Nanobody Substitutions Against a DUF4142 Domain-Containing Protein

The target is a DUF4142 domain-containing protein, and the binder is a nanobody, a single antibody domain.

Target sequence: MKRLLIASGFAIVLASSAFGQSAAEKTGVNSLIGVAPKTEDFVTEAAASDMFEIASSKLALERSDDATKTFAQQMITDHQKTTEEIKALVSAGKVKATIPTDMSKSERNMLDKLQKLQGDDFVKQYHSDQEEAHEAAVDLFKRYGDGGDNADLKAWAAKTRPALEHHLQMAKDLNK

Starting nanobody, the first parent sequence: EVQLVESGGGLVQAGGSLRLSCVASGITISTRTMAWYRQPPGNERDWVATILGKHLFYADSVKGRFTVSRDNAKNTLYLQMNSLEPEDTATYYCWDYQDNIWGQGTLVTVSS

Computed backbone of the complex, before any changes:
Amino acid sequence: MKRLLIASGFAIVLASSAFGQSAAEKTGVNSLIGVAPKTEDFVTEAAASDMFEIASSKLALERSDDATKTFAQQMITDHQKTTEEIKALVSAGKVKATIPTDMSKSERNMLDKLQKLQGDDFVKQYHSDQEEAHEAAVDLFKRYGDGGDNADLKAWAAKTRPALEHHLQMAKDLNK
Amino acid sequence: EVQLVESGGGLVQAGGSLRLSCVASGITISTRTMAWYRQPPGNERDWVATILGKHLFYADSVKGRFTVSRDNAKNTLYLQMNSLEPEDTATYYCWDYQDNIWGQGTLVTVSS
């Protein structure tokens, strides 16, 4: 019976704690089991991802071949649009979340690495980063669009996901 | 009103060729990111090719065999499909990225 509380602890961990769900999102457990993050975590991750996409793509506009520059311009345009749409949902009172002012530590490390590269080394790393980042974004938007806890943001995530999937397909082609 | 109408599908033997057309109205395709998708029987819709500006992107499974292009005077997107394989059997859809508009599709059947 005393050990059953520990066993019941694993059953309780996923269902009952907002703090535990934020940790599950940050550690990748939610992604592994296909569980949506809470609204606050989704907004943080989506907006931070947009910051990385825009910053890394601005570097690509200066350091890349013409095909990669054209892709990068599309990334800047589209990820500015997703940030504007998230801000609109927040400012309209439909979504209760704080828009972050900086990208994640992982995304900052990726950007710092890109900033040190030039020529073919930059282009290869940028293509790899674009595929990796869009795989993460598609997964995030799928999980939230399927099971998110805010109806307006859930619908928005589902509507936006096809564009992110298309970005991923182009990134995969570039990364060959 | 934006409309995309695909045509040119049909039955072809393996190794053969087809050219699909997607006629657009209500938009000017030269200013759009346009794509082809396909849905094999009983499967999800798969990306085939994209034209973004002057640059062409392809799925690995079709690279070297398929070519996307457009004729701006006819407001028409094309997919030239060569060296067709039975695995290319699908309904092919044209897609306007900016407005998220799909055509109704054209069936391609590749027999062995």
């Amino acid at each position: 019976m005393k050990r059953l509380l520990i066993a019941s602890g694993f059953a309780i961990v996923l269902a009952s704690s907002a703090f535990g769900q934020s940790a599950a999102e940050k550690t990748g457990v939610n992604s592994l089991i296909g569980v949506a993050p809470k609204t606050e975590d989704f907004v943080t991750e989506a907006a931070a991802s947009d910051m990385f996409e825009i910053a890394s793509s601005k570097l690509a506009l200066e350091r890349s071949d013409d095909a990669t520059k054209t892709f990068a311009q599309q990334m800047i345009t589209d990820h500015q649009k997703t940030t504007e749409e998230i801000k609109a949902l927040v400012s309209a009172g439909k979504v209760k979340a704080t828009i972050p002012t900086d990208m994640s530590k992982s995304e900052r490390n990726m950007l710092d690495k890109l900033q040190k590269l030039q020529g073919d080394d930059f282009v290869k790393q940028y293509h790899s980063d674009q595929e990796e980042a869009h795989e993460a974004a598609v997964d995030l938007f799928k999980r939230y669009g399927d099971g998110g806890d805010n109806a307006d943001l859930k619908a928005w995530a589902a509507k936006t996901r096809p564009a992110l999937e298309h970005h991923l397909q182009m990134a995969k082609d570039l990364n060959k | 009103e934006v409309q995309l109408v695909e045509s040119g599908g049909g039955l072809v033997q393996a190794g053969g060729s087809l050219r699909l057309s997607c006629v657009a109205s209500g938009i000017t395709i030269s200013t759009r990111t346009m794509a082809w998708y396909r849905q094999p029987p009983g499967n999800e819709r798969d990306w085939v090719a994209t034209i973004l500006g002057k640059h062409l992107f392809y799925a690995d499974s079709v690279k070297g065999r398929f070519t996307v292009s457009r004729d701006n005077a006819k407001n028409t997107l094309y997919l030239q499909m060569n060296s067709l394989e039975p695995e290319d059997t699908a309904t092919y859809y044209c897609w306007d990225y900016q407005d998220n508009i799909w055509g109704q599709g054209t069936l391609v059947t590749v027999s062995s």

Every structure and every binding effect described here is computed, not measured in a laboratory. Residues are numbered sequentially along each chain as shown, not by an antibody scheme.

1. What does L56I do, swapping one greasy side chain for another of the same size in CDR2? It is predicted to be tolerated, with affinity essentially unchanged, so the parent sequence stays as it is. The binder's L56 sits at the margin of the interface, only just within reach of the target's D173, and I56 sits there in the same way. A side chain that does so little for the contact probably has little to lose when only its shape changes.

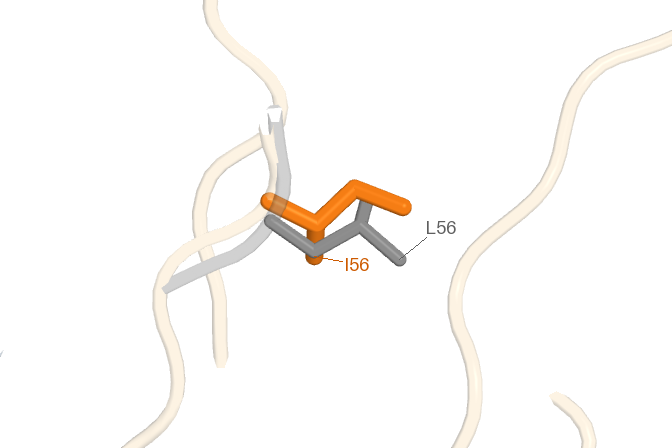
Close-up of L56I, with the old side chain in gray and the new one in orange; no target residue is close enough to be drawn. In every panel, a dashed line is a polar contact in that particular model; the discussion ignores those that don't recur across predictions.

2. Suppose the leucine at position 52, also in CDR2, becomes a lysine. How does L52K fare? Predicted affinity decreases sharply, and the parent sequence is kept. In the parent, L52 rests against T70 and Q74 on a target helix. With K52, the model no longer settles on a trustworthy placement of the nanobody, so there are no new contacts to read. A likely reason is that a charged side chain pays a cost when buried where a greasy one used to pack.

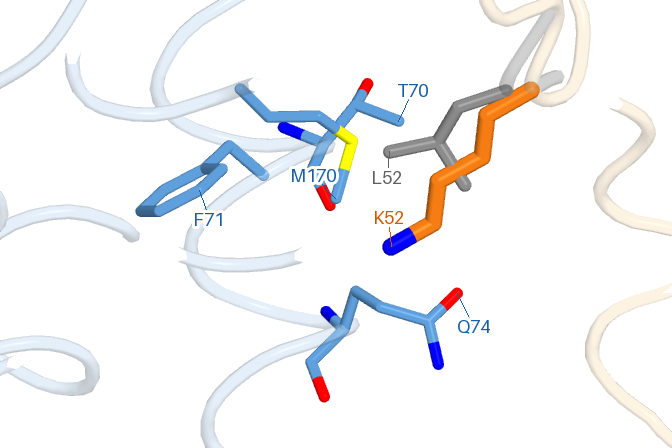
Close-up of L52K laid onto the pose of the earlier design, with target residues T70, F71, Q74 and M170 in blue.

3. Can a smaller greasy residue replace the phenylalanine at CDR2 position 57? F57L is predicted to be strongly damaging, and the parent sequence is unchanged. F57 lies against the target's M170, D173 and L174, and the leucine candidate has no reliable predicted pose. Leucine is still hydrophobic but lacks the flat aromatic ring, so the ring's size and shape probably matter here.

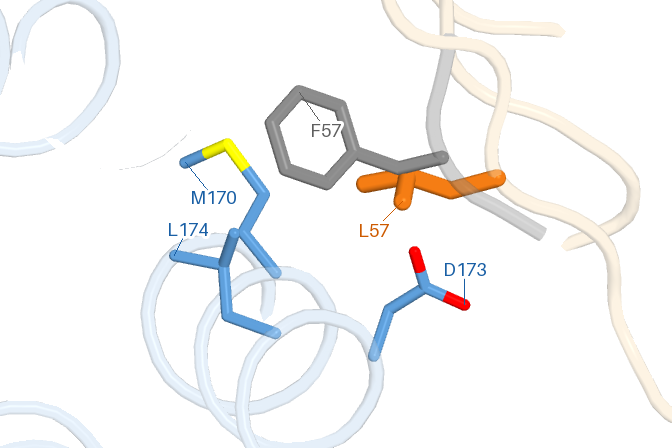
Close-up of F57L, with target residues M170, D173 and L174 drawn.

4. What follows when the small A35, in CDR1, gains an acidic side chain through A35D? This is expected to hurt badly, and the parent sequence stands. A35 only grazes the target's H166, yet the model loses confidence in the whole binding pose once aspartate is there. Aspartate is both larger and charged, and either property may be unwelcome in a spot filled by a tiny neutral residue.

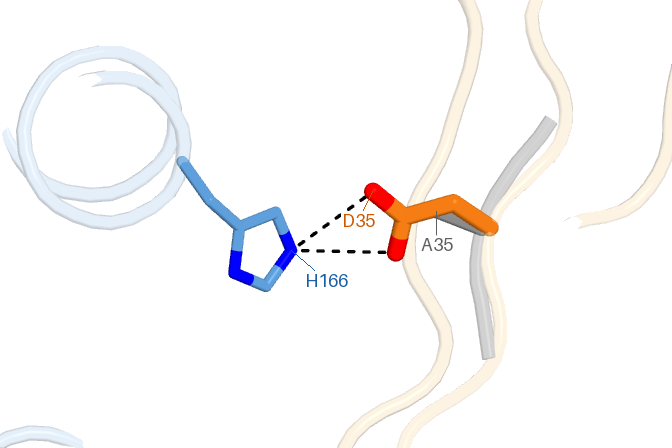
Close-up of A35D, with target residue H166 drawn.

5. Y97F removes a single hydroxyl group from a CDR3 residue. Does that matter? Predicted affinity decreases, though not drastically, and the parent sequence is retained. Y97 hydrogen-bonds to the target's D78 and H167 while packing on D78, A163 and H166. F97 still packs, now on Q74, D78, A163 and H167, but both hydrogen bonds are gone. The loss of polar contact is the simplest explanation, since the aromatic ring and much of its packing remain. Small charge shifts also appear nearby: the binder's K63 now sits close to the target's K176, while its D60 is no longer close to D173.

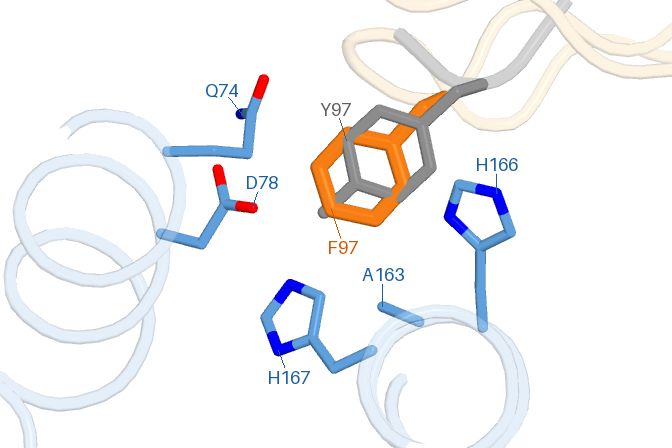
Close-up of Y97F, with target residues Q74, D78, A163, H166 and H167 drawn.

6. If the ring at position 57 is kept and a hydroxyl added, as in F57Y, what happens? The substitution is predicted to be damaging, to a moderate degree, so F57 remains in the parent sequence. Y57 packs on the same three target residues as before, M170, D173 and L174. The contacts therefore do not explain the drop; one possibility is that the extra polar group is poorly served in a largely greasy setting.

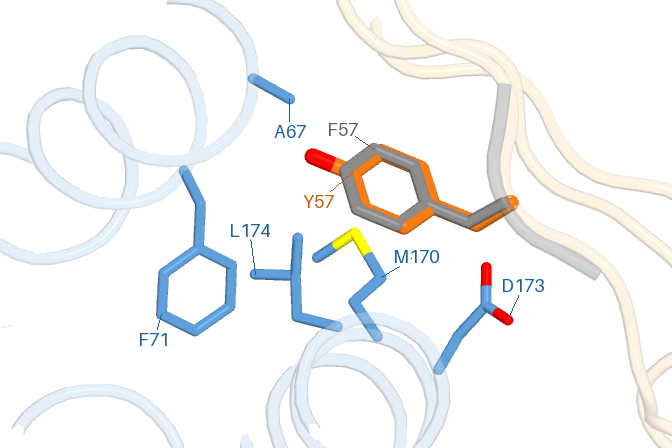
Close-up of F57Y, with target residues A67, F71, M170, D173 and L174 drawn.

7. Does a longer acid do any better than aspartate at position 35? A35E is also expected to hurt badly, and the parent sequence does not change. Again the alanine's slight touch on the target's H166 gives way to a model with no dependable pose. Glutamate, like aspartate, adds bulk and negative charge together, so the two candidates cannot show which of these does the harm.

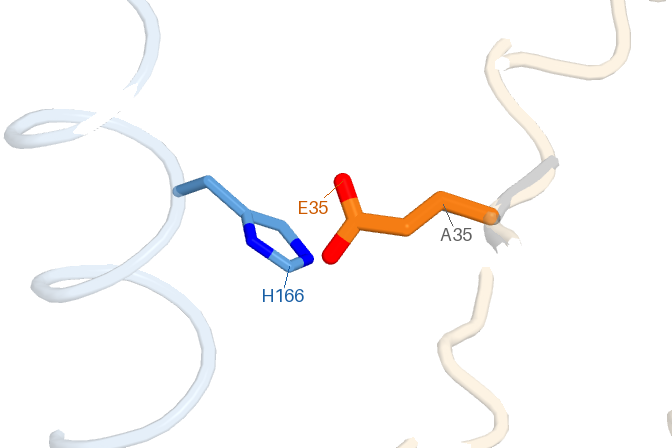
Close-up of A35E laid onto the pose of the earlier design, with target residue H166 drawn.

8. K54, in CDR2, forms a salt bridge with the target's D66. What if K54G deletes that side chain altogether? Predicted affinity increases, and K54G is carried into the parent sequence. G54 makes no steady contact with the target, and the neighboring H55 loses its hydrogen bond to D66. In exchange, L52 now also packs on M170, and the binder's D60 no longer sits close to the like-charged D173. These changes may contribute, but they are only a partial account; what can be said is that the salt bridge does not appear to be essential.

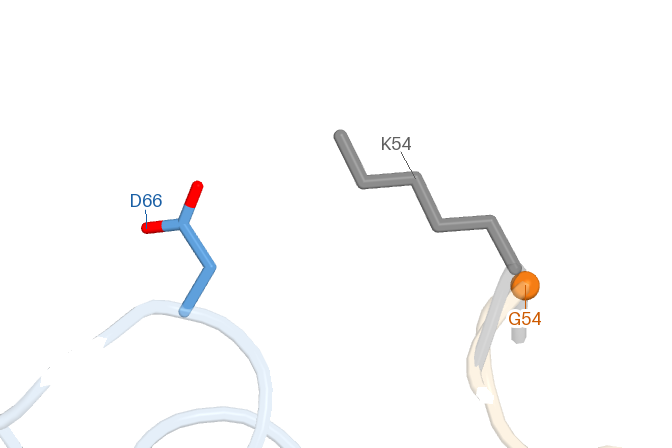
Close-up of K54G, with target residue D66 drawn.

9. With G54 in place, can position 52 accept a proline? L52P is predicted to be strongly damaging, and the parent sequence holds. L52 now packs on T70, Q74 and M170, and the proline candidate yields no pose worth trusting. Proline is smaller and more rigid than leucine, so it probably cannot fill the same space, and it may disturb the loop as well.

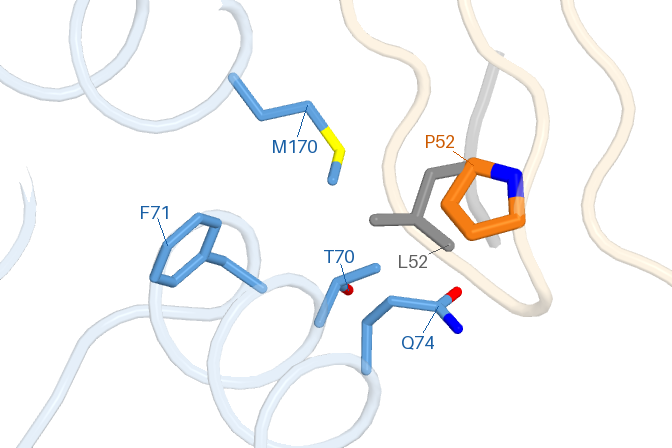
Close-up of L52P, with target residues T70, F71, Q74 and M170 drawn.

10. Perhaps a side chain that is polar but uncharged suits position 52 better. Does L52Q work? Predicted affinity again falls by a wide margin, leaving the parent sequence untouched. The leucine's packing on T70, Q74 and M170 is replaced by an uncertain model with no contacts to interpret. Glutamine carries no charge, which suggests that polarity alone is enough to spoil this greasy contact.

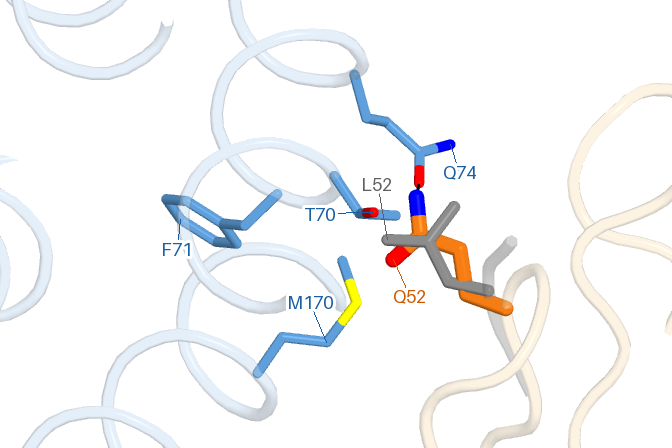
Close-up of L52Q, with target residues T70, F71, Q74 and M170 drawn.

11. G53 has no side chain and only skims the target's T70. Would G53Q, which supplies one, improve the fit? It is expected to hurt, and glycine stays in the parent sequence. This happens even though Q53 packs on T70 and H55 gains a hydrogen bond to the same residue. The binder's D60 also returns to the neighborhood of D173, another acid. The contacts as a whole do not explain the decline, a reminder that more contacts need not mean better predicted binding.

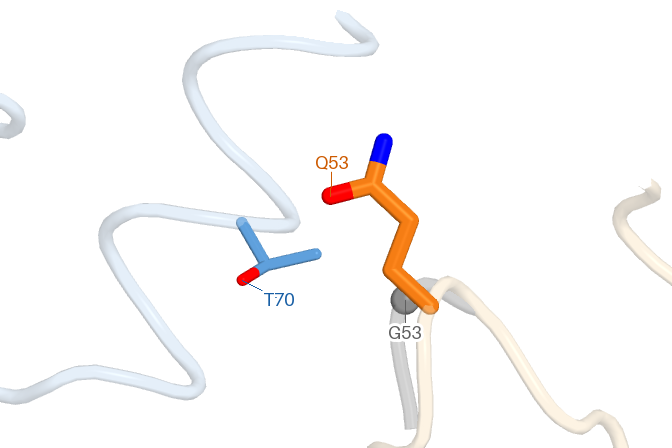
Close-up of G53Q, with target residue T70 drawn.

12. What does Y58R do at the far end of CDR2, where an aromatic residue gives way to a positively charged one? The substitution is predicted to be advantageous, and the parent sequence now carries K54G/Y58R. Position 58 bonds to the target's D173 through its backbone, and that hydrogen bond survives the change. The arginine side chain shows no salt bridge of its own, but its positive charge may suit a site beside an acidic residue, where the binder's D60 now also lies close.

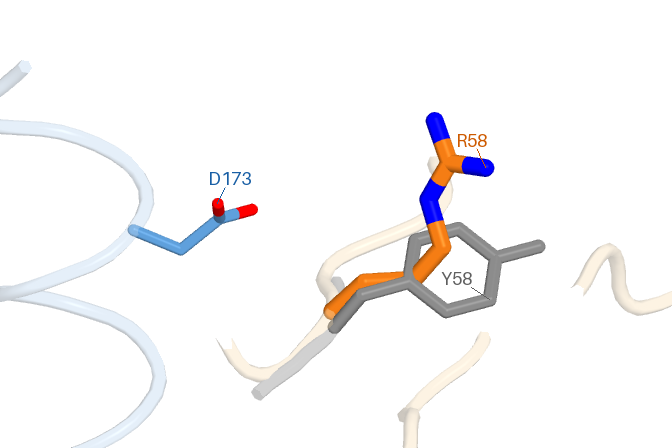
Close-up of Y58R, with target residue D173 drawn.

13. T50, in CDR2, hydrogen-bonds to the target's H166 and packs on H166 and M170. Could a large aromatic do more, as in T50Y? Predicted affinity decreases greatly, and the parent sequence keeps its threonine. Y50 does pack on H166 and M170 and gains a hydrogen bond to D173, while Y37 and W47 pick up hydrogen bonds to H166 and Q169, and L52 reaches F71. But the nanobody shifts on the target: H55 loses its packing on D66 and T70, and F57 loses M170. The tyrosine is probably too bulky for the original arrangement.

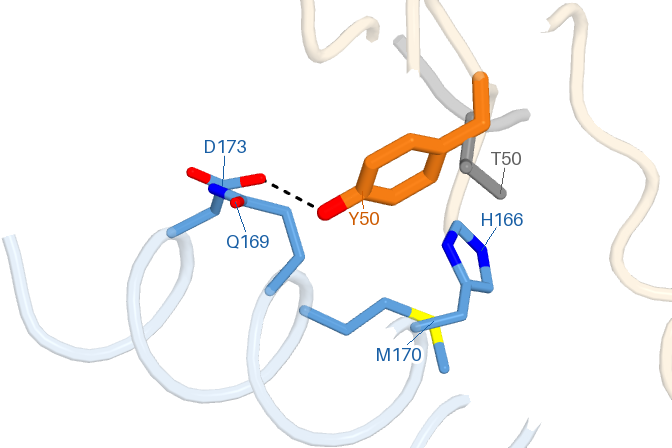
Close-up of T50Y, with target residues H166, Q169, M170 and D173 drawn.

14. How does CDR3 respond when its tyrosine becomes a smaller, more polar ring, in Y97H? Predicted affinity increases by a large step, and the parent sequence becomes K54G/Y58R/Y97H. Y97 hydrogen-bonds to D78 and H167 and packs on D78 and A163. H97 keeps the bond to D78, exchanges H167 for H166, and packs on A163 and H166, while the binder's W95 gains packing on P162. Histidine probably suits this site because it is a compact ring that can still hydrogen-bond, an ability phenylalanine lacks.

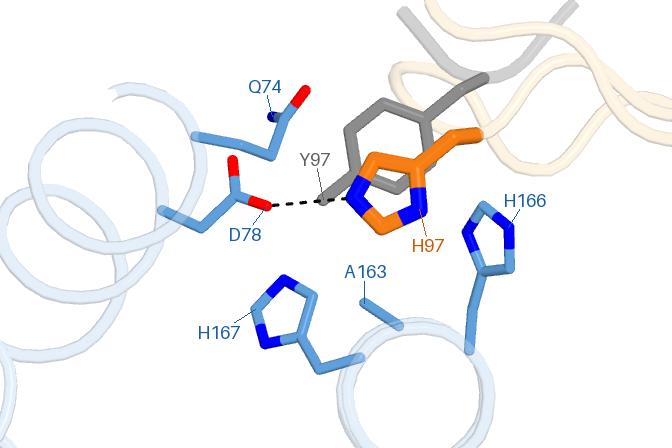
Close-up of Y97H, with target residues Q74, D78, A163, H166 and H167 drawn.

15. Does lysine at position 52 become acceptable in this changed background? L52K is once more predicted to be severely damaging, and the parent sequence stays put. This time there is a pose to examine, but it has moved: K52 packs on the target's V35 instead of T70 and Q74. F57 loses its packing on D173, and K63 loses its salt bridge with that residue. The likely cause is the same as before, a charge where the site favors a greasy side chain.

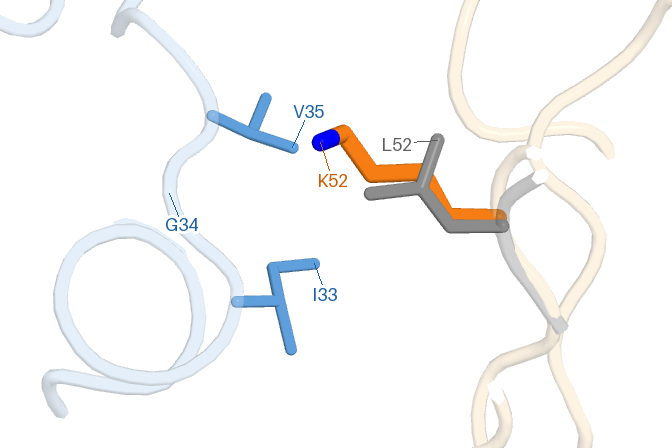
Close-up of L52K, with the old binder laid onto the new pose and target residues I33, G34 and V35 drawn.

The best candidate is therefore the parent sequence carrying K54G/Y58R/Y97H, whose predicted affinity is far above that of the starting nanobody.

Best nanobody: EVQLVESGGGLVQAGGSLRLSCVASGITISTRTMAWYRQPPGNERDWVATILGGHLFRADSVKGRFTVSRDNAKNTLYLQMNSLEPEDTATYYCWDHQDNIWGQGTLVTVSS

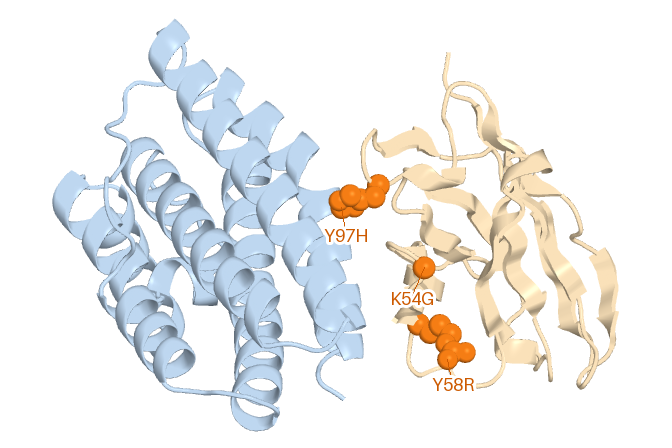
The whole final complex, with the target in pale blue, the binder in pale orange, and the side chains that differ from the start shown as orange spheres.

What does this target want from a binder? The predictions favor a greasy, leucine-like residue at position 52, against T70 and Q74; lysine, glutamine and proline all fail there. They favor phenylalanine at 57, against M170, D173 and L174, since leucine costs much and tyrosine somewhat less. At 97, near D78, A163 and H166, they favor a ring that can hydrogen-bond, with histidine ahead of tyrosine and tyrosine ahead of phenylalanine. Arginine does better than tyrosine at 58, beside D173, though the contacts only hint at why.

Small residues are favored at 35, 50, 53 and 54. Acids at 35 and tyrosine at 50 are the costliest choices to avoid, while glutamine at 53 does milder harm. At 54, glycine outranks lysine despite the lost salt bridge. Position 56 tolerates leucine or isoleucine. T33, W47, H55, D60, K63 and W95 also touch the target in the final model, but none was substituted, so their importance is suggested only by their contacts.